A binder for this site has to cover a broad patch of aromatic and aliphatic side chains while accommodating the charged and polar groups scattered through it. The target was a YchJ family protein from Catenovulum sediminis, whose helices and strands both contribute to the site, and the binder was a nanobody. All structures and effects on binding described here came from computational prediction, not from experiments.

Target sequence: MENCPCCSGLKFKDCCADKISRKNPAQTPLELMRARYSAYAVKDIDFLVFSQDSRTHSGNIRQEIVDFANAVKFIKLEIHNHQHDNETQGHVNFSAYYASNGQIHRLTENSQFIFKDGEWFYLSGDTDFSTLKINRNETCPCGSGKKFKRCCANK

Starting nanobody: QVQLQESGGGLVQAGGSLRLSCAASGSEFIIVRMGWYRQAPGKLRELVAAIGIFGTTDYADSVKGRFTISRDNAKNTVYLQMNSLKAEDTAVYYCNAGEMPLFGTRDYWGQGTQVTVSS

Predicted structure:
Amino acid sequence: MENCPCCSGLKFKDCCADKISRKNPAQTPLELMRARYSAYAVKDIDFLVFSQDSRTHSGNIRQEIVDFANAVKFIKLEIHNHQHDNETQGHVNFSAYYASNGQIHRLTENSQFIFKDGEWFYLSGDTDFSTLKINRNETCPCGSGKKFKRCCANK
Amino acid sequence: QVQLQESGGGLVQAGGSLRLSCAASGSEFIIVRMGWYRQAPGKLRELVAAIGIFGTTDYADSVKGRFTISRDNAKNTVYLQMNSLKAEDTAVYYCNAGEMPLFGTRDYWGQGTQVTVSS
């Protein structure tokens, strides 16, 4: 069975699969954030467009999500904290790691989520970005067990 | 904060050519899409051409075969080669870039450059 990309420690079918298909929609901001991260990893573009509040859509959101998802390799997700702030609002603070152009990037975001019409939606986030320095002979942070030079350095 | 620097607009005779360029600076994230929109007096802003980071292009029907968009990813610069210009191409042309951190897209717009096609 395939582990969930969101790094929850669960299998995909027992974690994010039903959230993405909306058979069992996310019940918390954290569940939605994990589902959206996993949807990027499996390239479920329909879910990513649907699950973002339309107030923050760009005019080209679908193609932009496609291009971003194809430009990067998703490595891991770390949850720092999360809160159901009230009945309709919540936040998740997380770090996402992804490879692009032979480098590993760390994006840290405090994402805001809203609940409306019975479902949670991503609204916006405050983000910080950095590029990690990883020696070519170090173990790759993706968790493959391979050295960086034989793994994500080739992305 | 992304800033877009446009160049290449101006006055040209019908049948002539112009080349627009737009360089993005100050980006911290991936610029997934760059392109050009235009607005003539009394009309809505419309897409002219756009290009994704992997070279996928989108053109308005009115410019297909005459305009060519291209992109230099290393310089975050987009180019629009405009050939066989017509009076109907007269407009202010705006550069557009979509920067994507992860979950959201940030759109940036240039100040616009005038293209005037004389008969």

Residues are numbered sequentially along each chain, not by an antibody scheme, and every mutation was in the nanobody. The starting design, which served as the first lead, laid CDR1 and CDR2 against the target helix running from Glu64 to Ala71, with CDR1 also reaching the strands. Its CDR3 lay between helices and strands.

The first mutant combined Phe29 to His with Phe103 to Leu, and it ranked worse than the start. In CDR1, His29 kept the target's Phe129 but lost its Leu107. In CDR3, Leu103 retained most of the ring's neighbours but no longer packed against target Tyr40. Hydrogen bonds to target Tyr98 and Glu64 also disappeared, and the cost could not be assigned to either mutation.

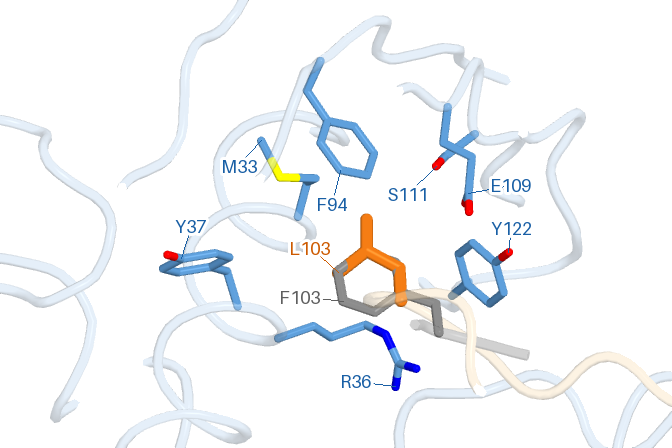
Phe103 to Leu near target Met33, Arg36, Phe94 and Tyr122, with the old side chain gray, the new one orange and target residues blue. Throughout, dashed lines are the polar contacts of just the one model drawn; only those that persist from model to model count as bonds in the text.

Val32 to Leu, in CDR1, was predicted to be strongly deleterious, and the model could no longer place the nanobody reliably. The valine had rested on target Glu64, Asp67 and Phe68. A longer side chain may not have fitted so close to that helix.

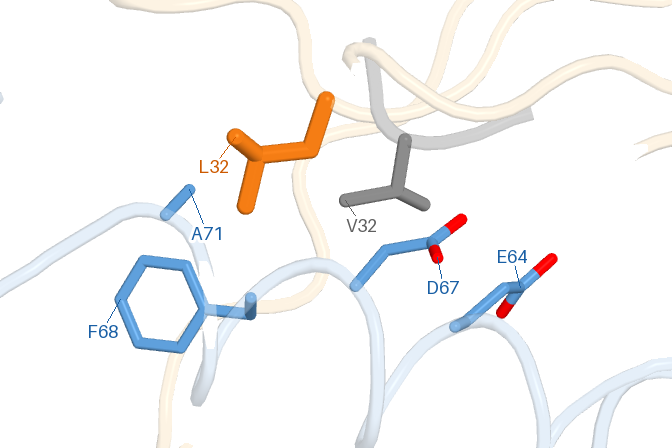
Val32 to Leu beside target Glu64, Asp67, Phe68 and Ala71.

Pairing Val32 to His with Leu102 to Tyr ranked far worse, with no dependable complex. The binder's Leu102, in CDR3, had sat among target Tyr40, Phe68, Phe74, Phe94 and Leu107, its backbone hydrogen-bonded to Tyr40. Both mutations put larger, more polar rings at closely packed positions, so either could have been responsible.

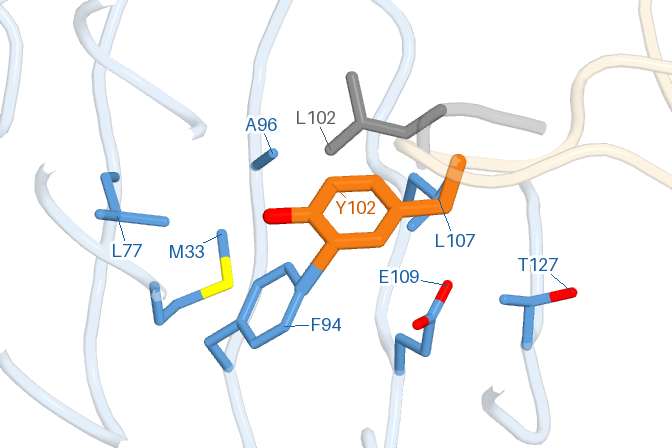
Leu102 to Tyr among target Phe94, Ala96, Leu107 and Glu109.

Phe29 to Pro together with Ile30 to Arg also ranked far worse and left the binding mode uncertain. These CDR1 residues had covered target Leu107, Phe129 and Phe68. Proline restricts the backbone and arginine brings a charge, and neither seemed suited to that nonpolar surface.

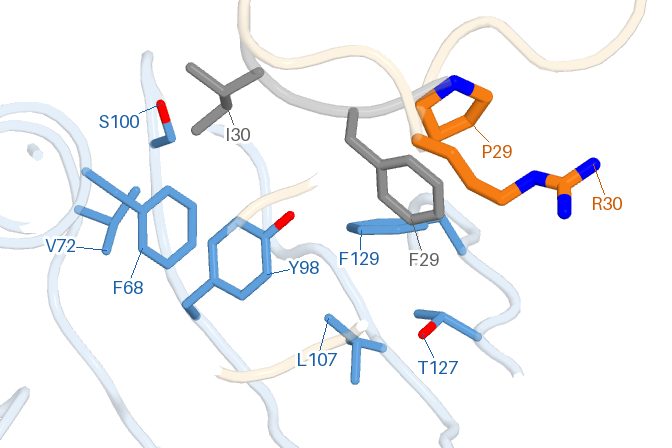
Phe29 to Pro and Ile30 to Arg near target Phe68, Leu107 and Phe129.

A mutant carrying Glu28 to Asp in CDR1 and Gly52 to Ser in CDR2 was predicted to be highly deleterious. No convincing complex emerged, although the original residues had only grazed target Phe129 and Asp67, respectively. The contacts did not explain so large an effect.

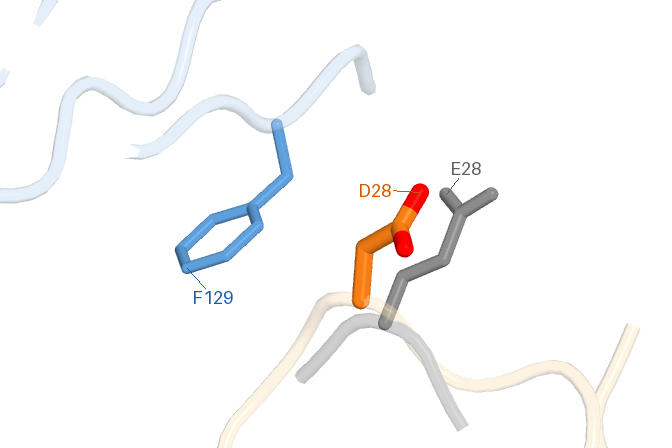
Glu28 to Asp beside target Phe129.

Val32 to Asn with Leu102 to Val ranked far below the current lead, again without a trustworthy placement. Asparagine put a polar amide where valine had met target Phe68, while the shorter residue at 102 may have underfilled the target's aromatic cluster. The two effects could not be separated.

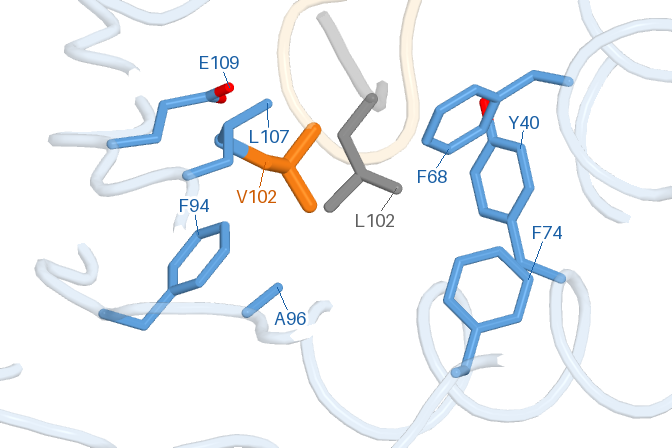
Leu102 to Val among target Tyr40, Phe68, Phe74 and Phe94.

Gly98 to Lys, in CDR3, was predicted to be beneficial and became the current lead. Glycine had hardly reached target Glu64, whereas lysine packed against it, plausibly helped by their opposite charges. The binder's Ile30 also gained target Ala71. The mutant came out ahead even though its Arg33 and Thr105 gave up interactions with Glu64 and its Leu102 lost target Leu107.

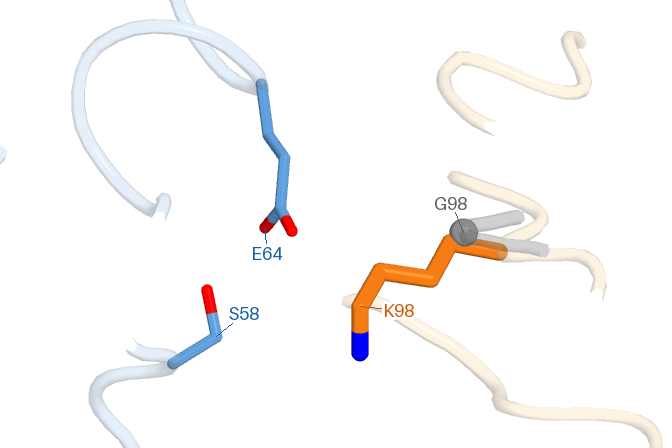
Gly98 to Lys near target Ser58 and Glu64.

On this new background, Phe103 to Val ranked worse. The ring had filled a pocket lined by target Met33, Arg36, Tyr37, Tyr40, Phe94 and Tyr122, of which valine reached only Tyr122. The binder's Lys98 also lost its contact with target Glu64. Valine was probably too small to span the pocket.

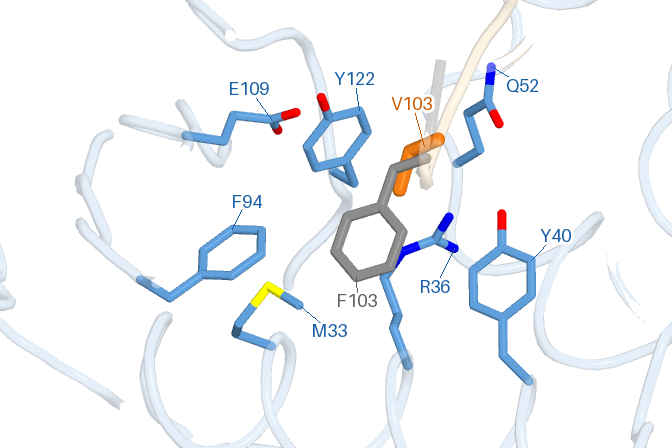
Phe103 to Val among target Met33, Arg36, Tyr40, Phe94 and Tyr122.

Combining Leu102 to Ile with Phe103 to Tyr was predicted to be severely deleterious, and the complex could not be modelled with confidence. Isoleucine moved a branch next to the backbone that had hydrogen-bonded to target Tyr40, and tyrosine added a hydroxyl in a largely nonpolar pocket. Either small change might have spoiled a close fit.

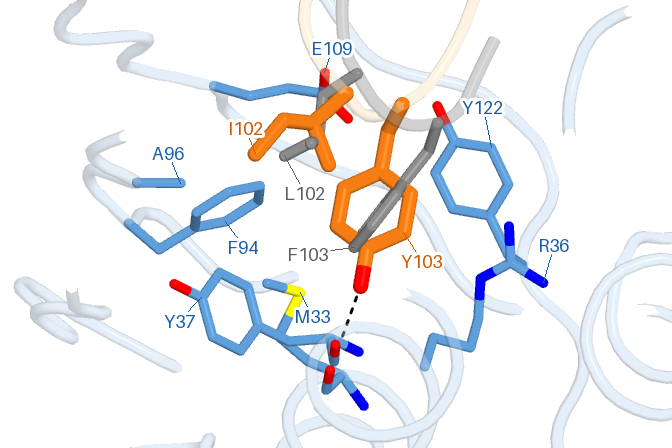
Leu102 to Ile and Phe103 to Tyr near target Met33, Tyr37, Phe94 and Tyr122.

Phe103 to Ile alone ranked worse than the current lead. Isoleucine held target Met33, Phe94 and Tyr122 but let go of Arg36, Tyr37 and Tyr40, though the binder's Leu102 picked up Tyr37. Being hydrophobic was apparently not enough without the reach of a flat ring.

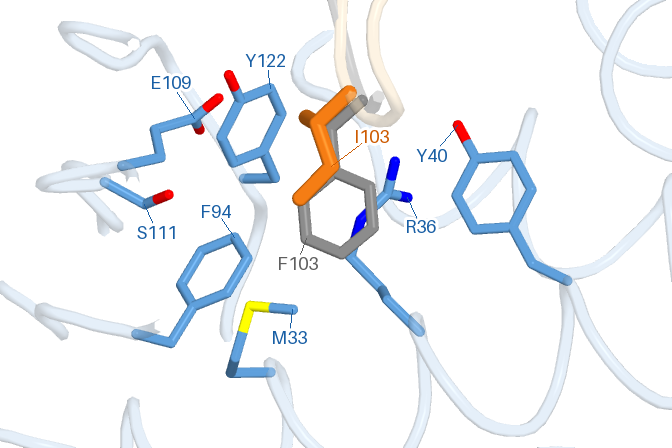
Phe103 to Ile among target Met33, Arg36, Tyr40, Phe94 and Tyr122.

Asp58 to His in CDR2, made with Arg106 to Glu in CDR3, ranked far worse and yielded no credible arrangement. The original residues had only brushed target Asn60 and Thr127, respectively. Both mutations altered charge, but these faint contacts offered no explanation.

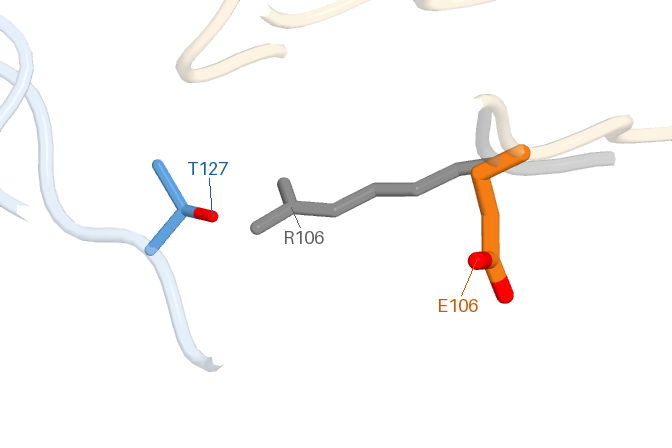
Arg106 to Glu beside target Thr127.

Phe54 to Tyr plus Gly104 to Asn ranked better, and both were carried forward with Lys98. In CDR2, Tyr54 preserved the packing on target Asp67, Asn70 and Ala71. In CDR3, where glycine had scarcely met target Tyr122, Asn104 packed against that residue and hydrogen-bonded to it and to the backbone of target Gly125. The new bonds offered a plausible reason, but neither mutation was made alone.

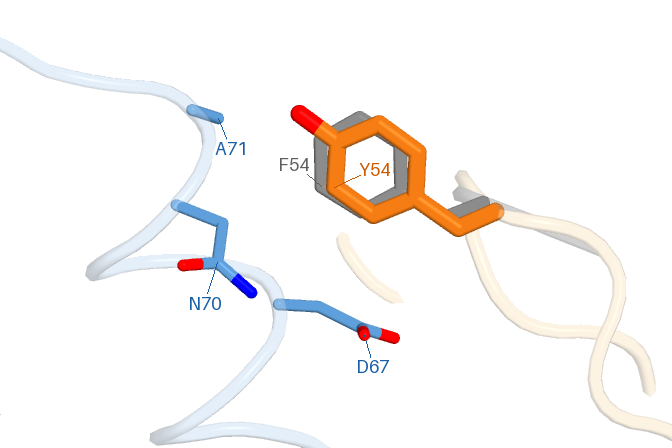
Phe54 to Tyr beside target Asp67, Asn70 and Ala71.

Phe103 to Leu, this time by itself, was predicted to be strongly deleterious. Leucine stayed in the pocket but lost target Arg36, and the binder's Asn104 lost its hydrogen bond to target Tyr122. This suggested that the ring both filled the pocket and helped position its neighbour.

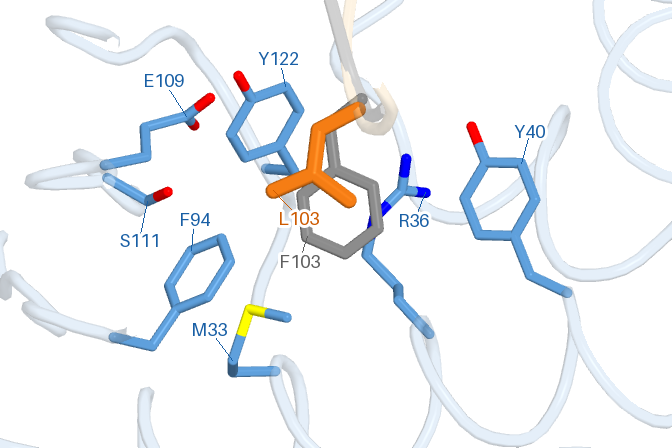
Phe103 to Leu among target Met33, Arg36, Tyr40, Phe94 and Tyr122.

Ile53 to Leu with Pro101 to Arg was predicted to be beneficial, and this mutant became the current lead. In CDR2, Leu53 kept the packing on target Asp67 and added a backbone hydrogen bond to it. In CDR3, Arg101 lay against target Thr127, giving up the proline's backbone bond to target Tyr98. The binder's Asn104 exchanged its bond to target Gly125 for bonds to Glu109 and Thr127. Removing proline may have let the loop settle differently, although the credit belonged to the pair.

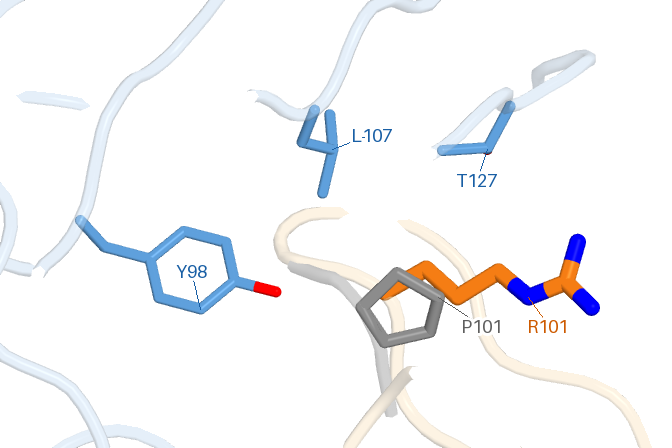
Pro101 to Arg near target Tyr98, Leu107 and Thr127.

Leu53 to Gly ranked far worse. The backbone hydrogen bond to target Asp67 survived, but the packing against it vanished, as did a bond from the binder's Tyr54 to the backbone of target Ala71. An aliphatic side chain here probably both covered the helix and steadied CDR2.

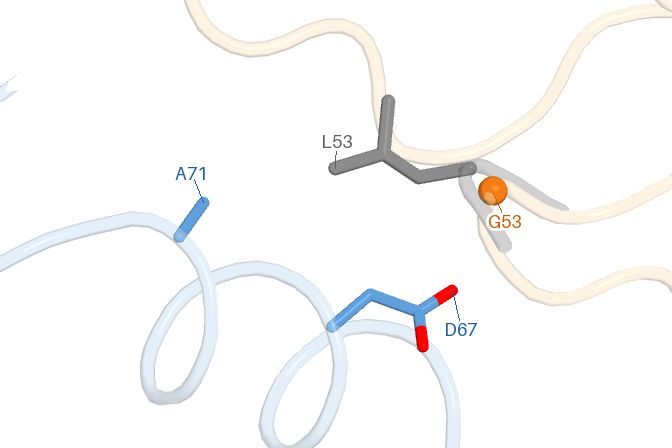
Leu53 to Gly beside target Asp67 and Ala71.

The prediction for Asn104 to Lys was deleterious. Lysine bonded to the backbone of target Gly125 but gave up the hydrogen bonds to Glu109 and Thr127 and the packing on Tyr122. A new bond from the binder's Arg101 to target Thr127 did not compensate. A compact amide, able to donate and accept hydrogen bonds, seemed to suit this spot better than a long cation.

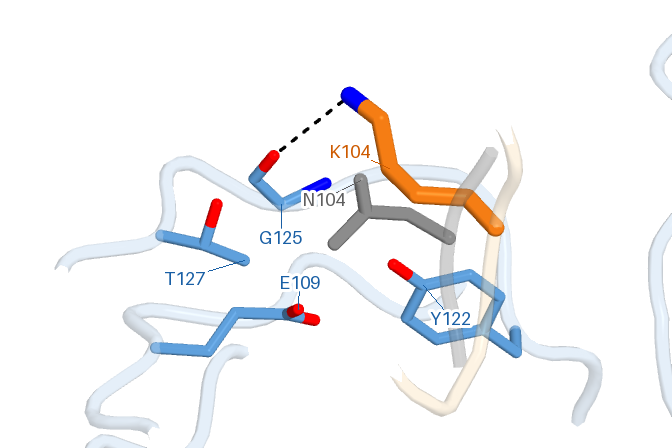
Asn104 to Lys near target Glu109, Tyr122, Gly125 and Thr127.

Phe29 to Trp combined with Phe103 to Ile ranked far worse. Trp29 extended beyond target Phe129 to Leu107 and Thr127, but Ile103 lost target Arg36, Tyr37 and Tyr40 while meeting Glu109. The binder's Asn104 also lost its bonds to target Glu109 and Thr127. Wider coverage by CDR1 evidently did not rescue the pair.

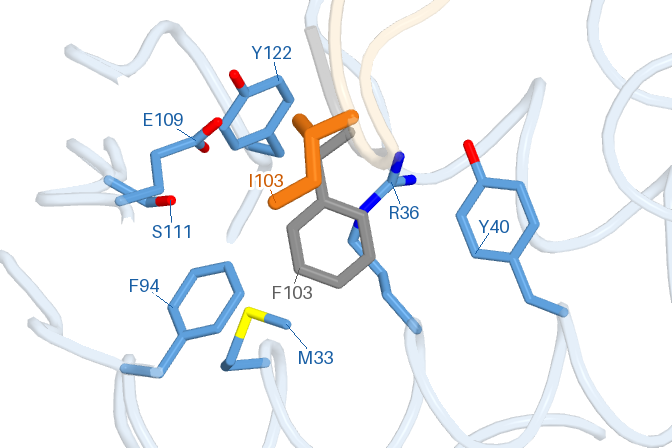
Phe103 to Ile, from the mutant also carrying Trp29, among target Met33, Arg36, Phe94 and Glu109.

Without the tryptophan, Phe103 to Ile was still predicted to be strongly deleterious. Isoleucine again missed target Arg36, Tyr37 and Tyr40, and the binder's Asn104 traded its bond to target Thr127 for one to the Gly125 backbone. This mutation was thus sufficient for a large penalty, leaving the effect of Trp29 unresolved.

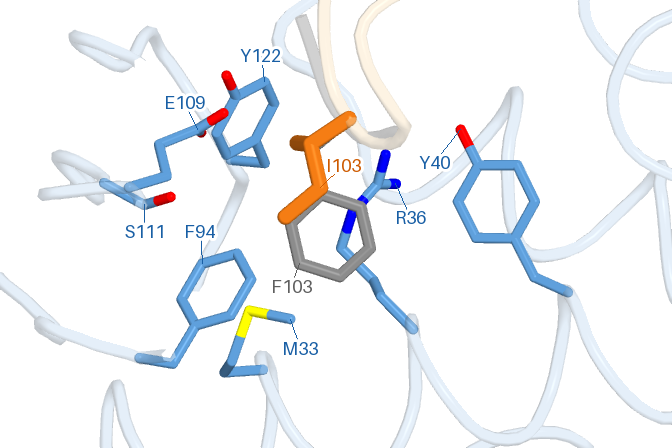
Phe103 to Ile near target Met33, Arg36, Tyr40, Phe94 and Glu109.

The best design overall carried Ile53 to Leu, Phe54 to Tyr, Gly98 to Lys, Pro101 to Arg and Gly104 to Asn. It ranked far better than the start, and its interface was predicted with confidence.

Final nanobody: QVQLQESGGGLVQAGGSLRLSCAASGSEFIIVRMGWYRQAPGKLRELVAAIGLYGTTDYADSVKGRFTISRDNAKNTVYLQMNSLKAEDTAVYYCNAKEMRLFNTRDYWGQGTQVTVSS

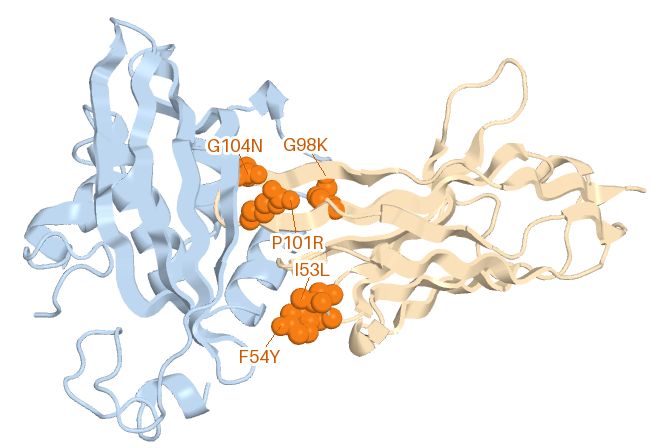
The whole final complex, with the target pale blue, the binder pale orange and side chains that differ from the start as orange spheres.

Taken together, the predictions favored a hydrophobic CDR3 anchor with polar partners around it. The clearest preference was for phenylalanine at binder position 103, in the pocket bounded by target Met33, Arg36, Tyr37, Tyr40, Phe94 and Tyr122. Beside it, they favored Leu102 against the target's aromatic cluster, though that position was never changed alone, and Asn104 bonding to target Glu109 and Thr127, with Arg101 nearby. Along the helix, the preferred binder had Lys98 at target Glu64, a compact Val32 and nonpolar Ile30 and Met100 at target Phe68, and Leu53 and Tyr54 over target Asp67 to Ala71, while its Phe29 covered target Phe129. The changes the predictions most clearly argued against were aliphatic replacements at binder position 103, a longer side chain at 32, glycine at 53 and lysine at 104.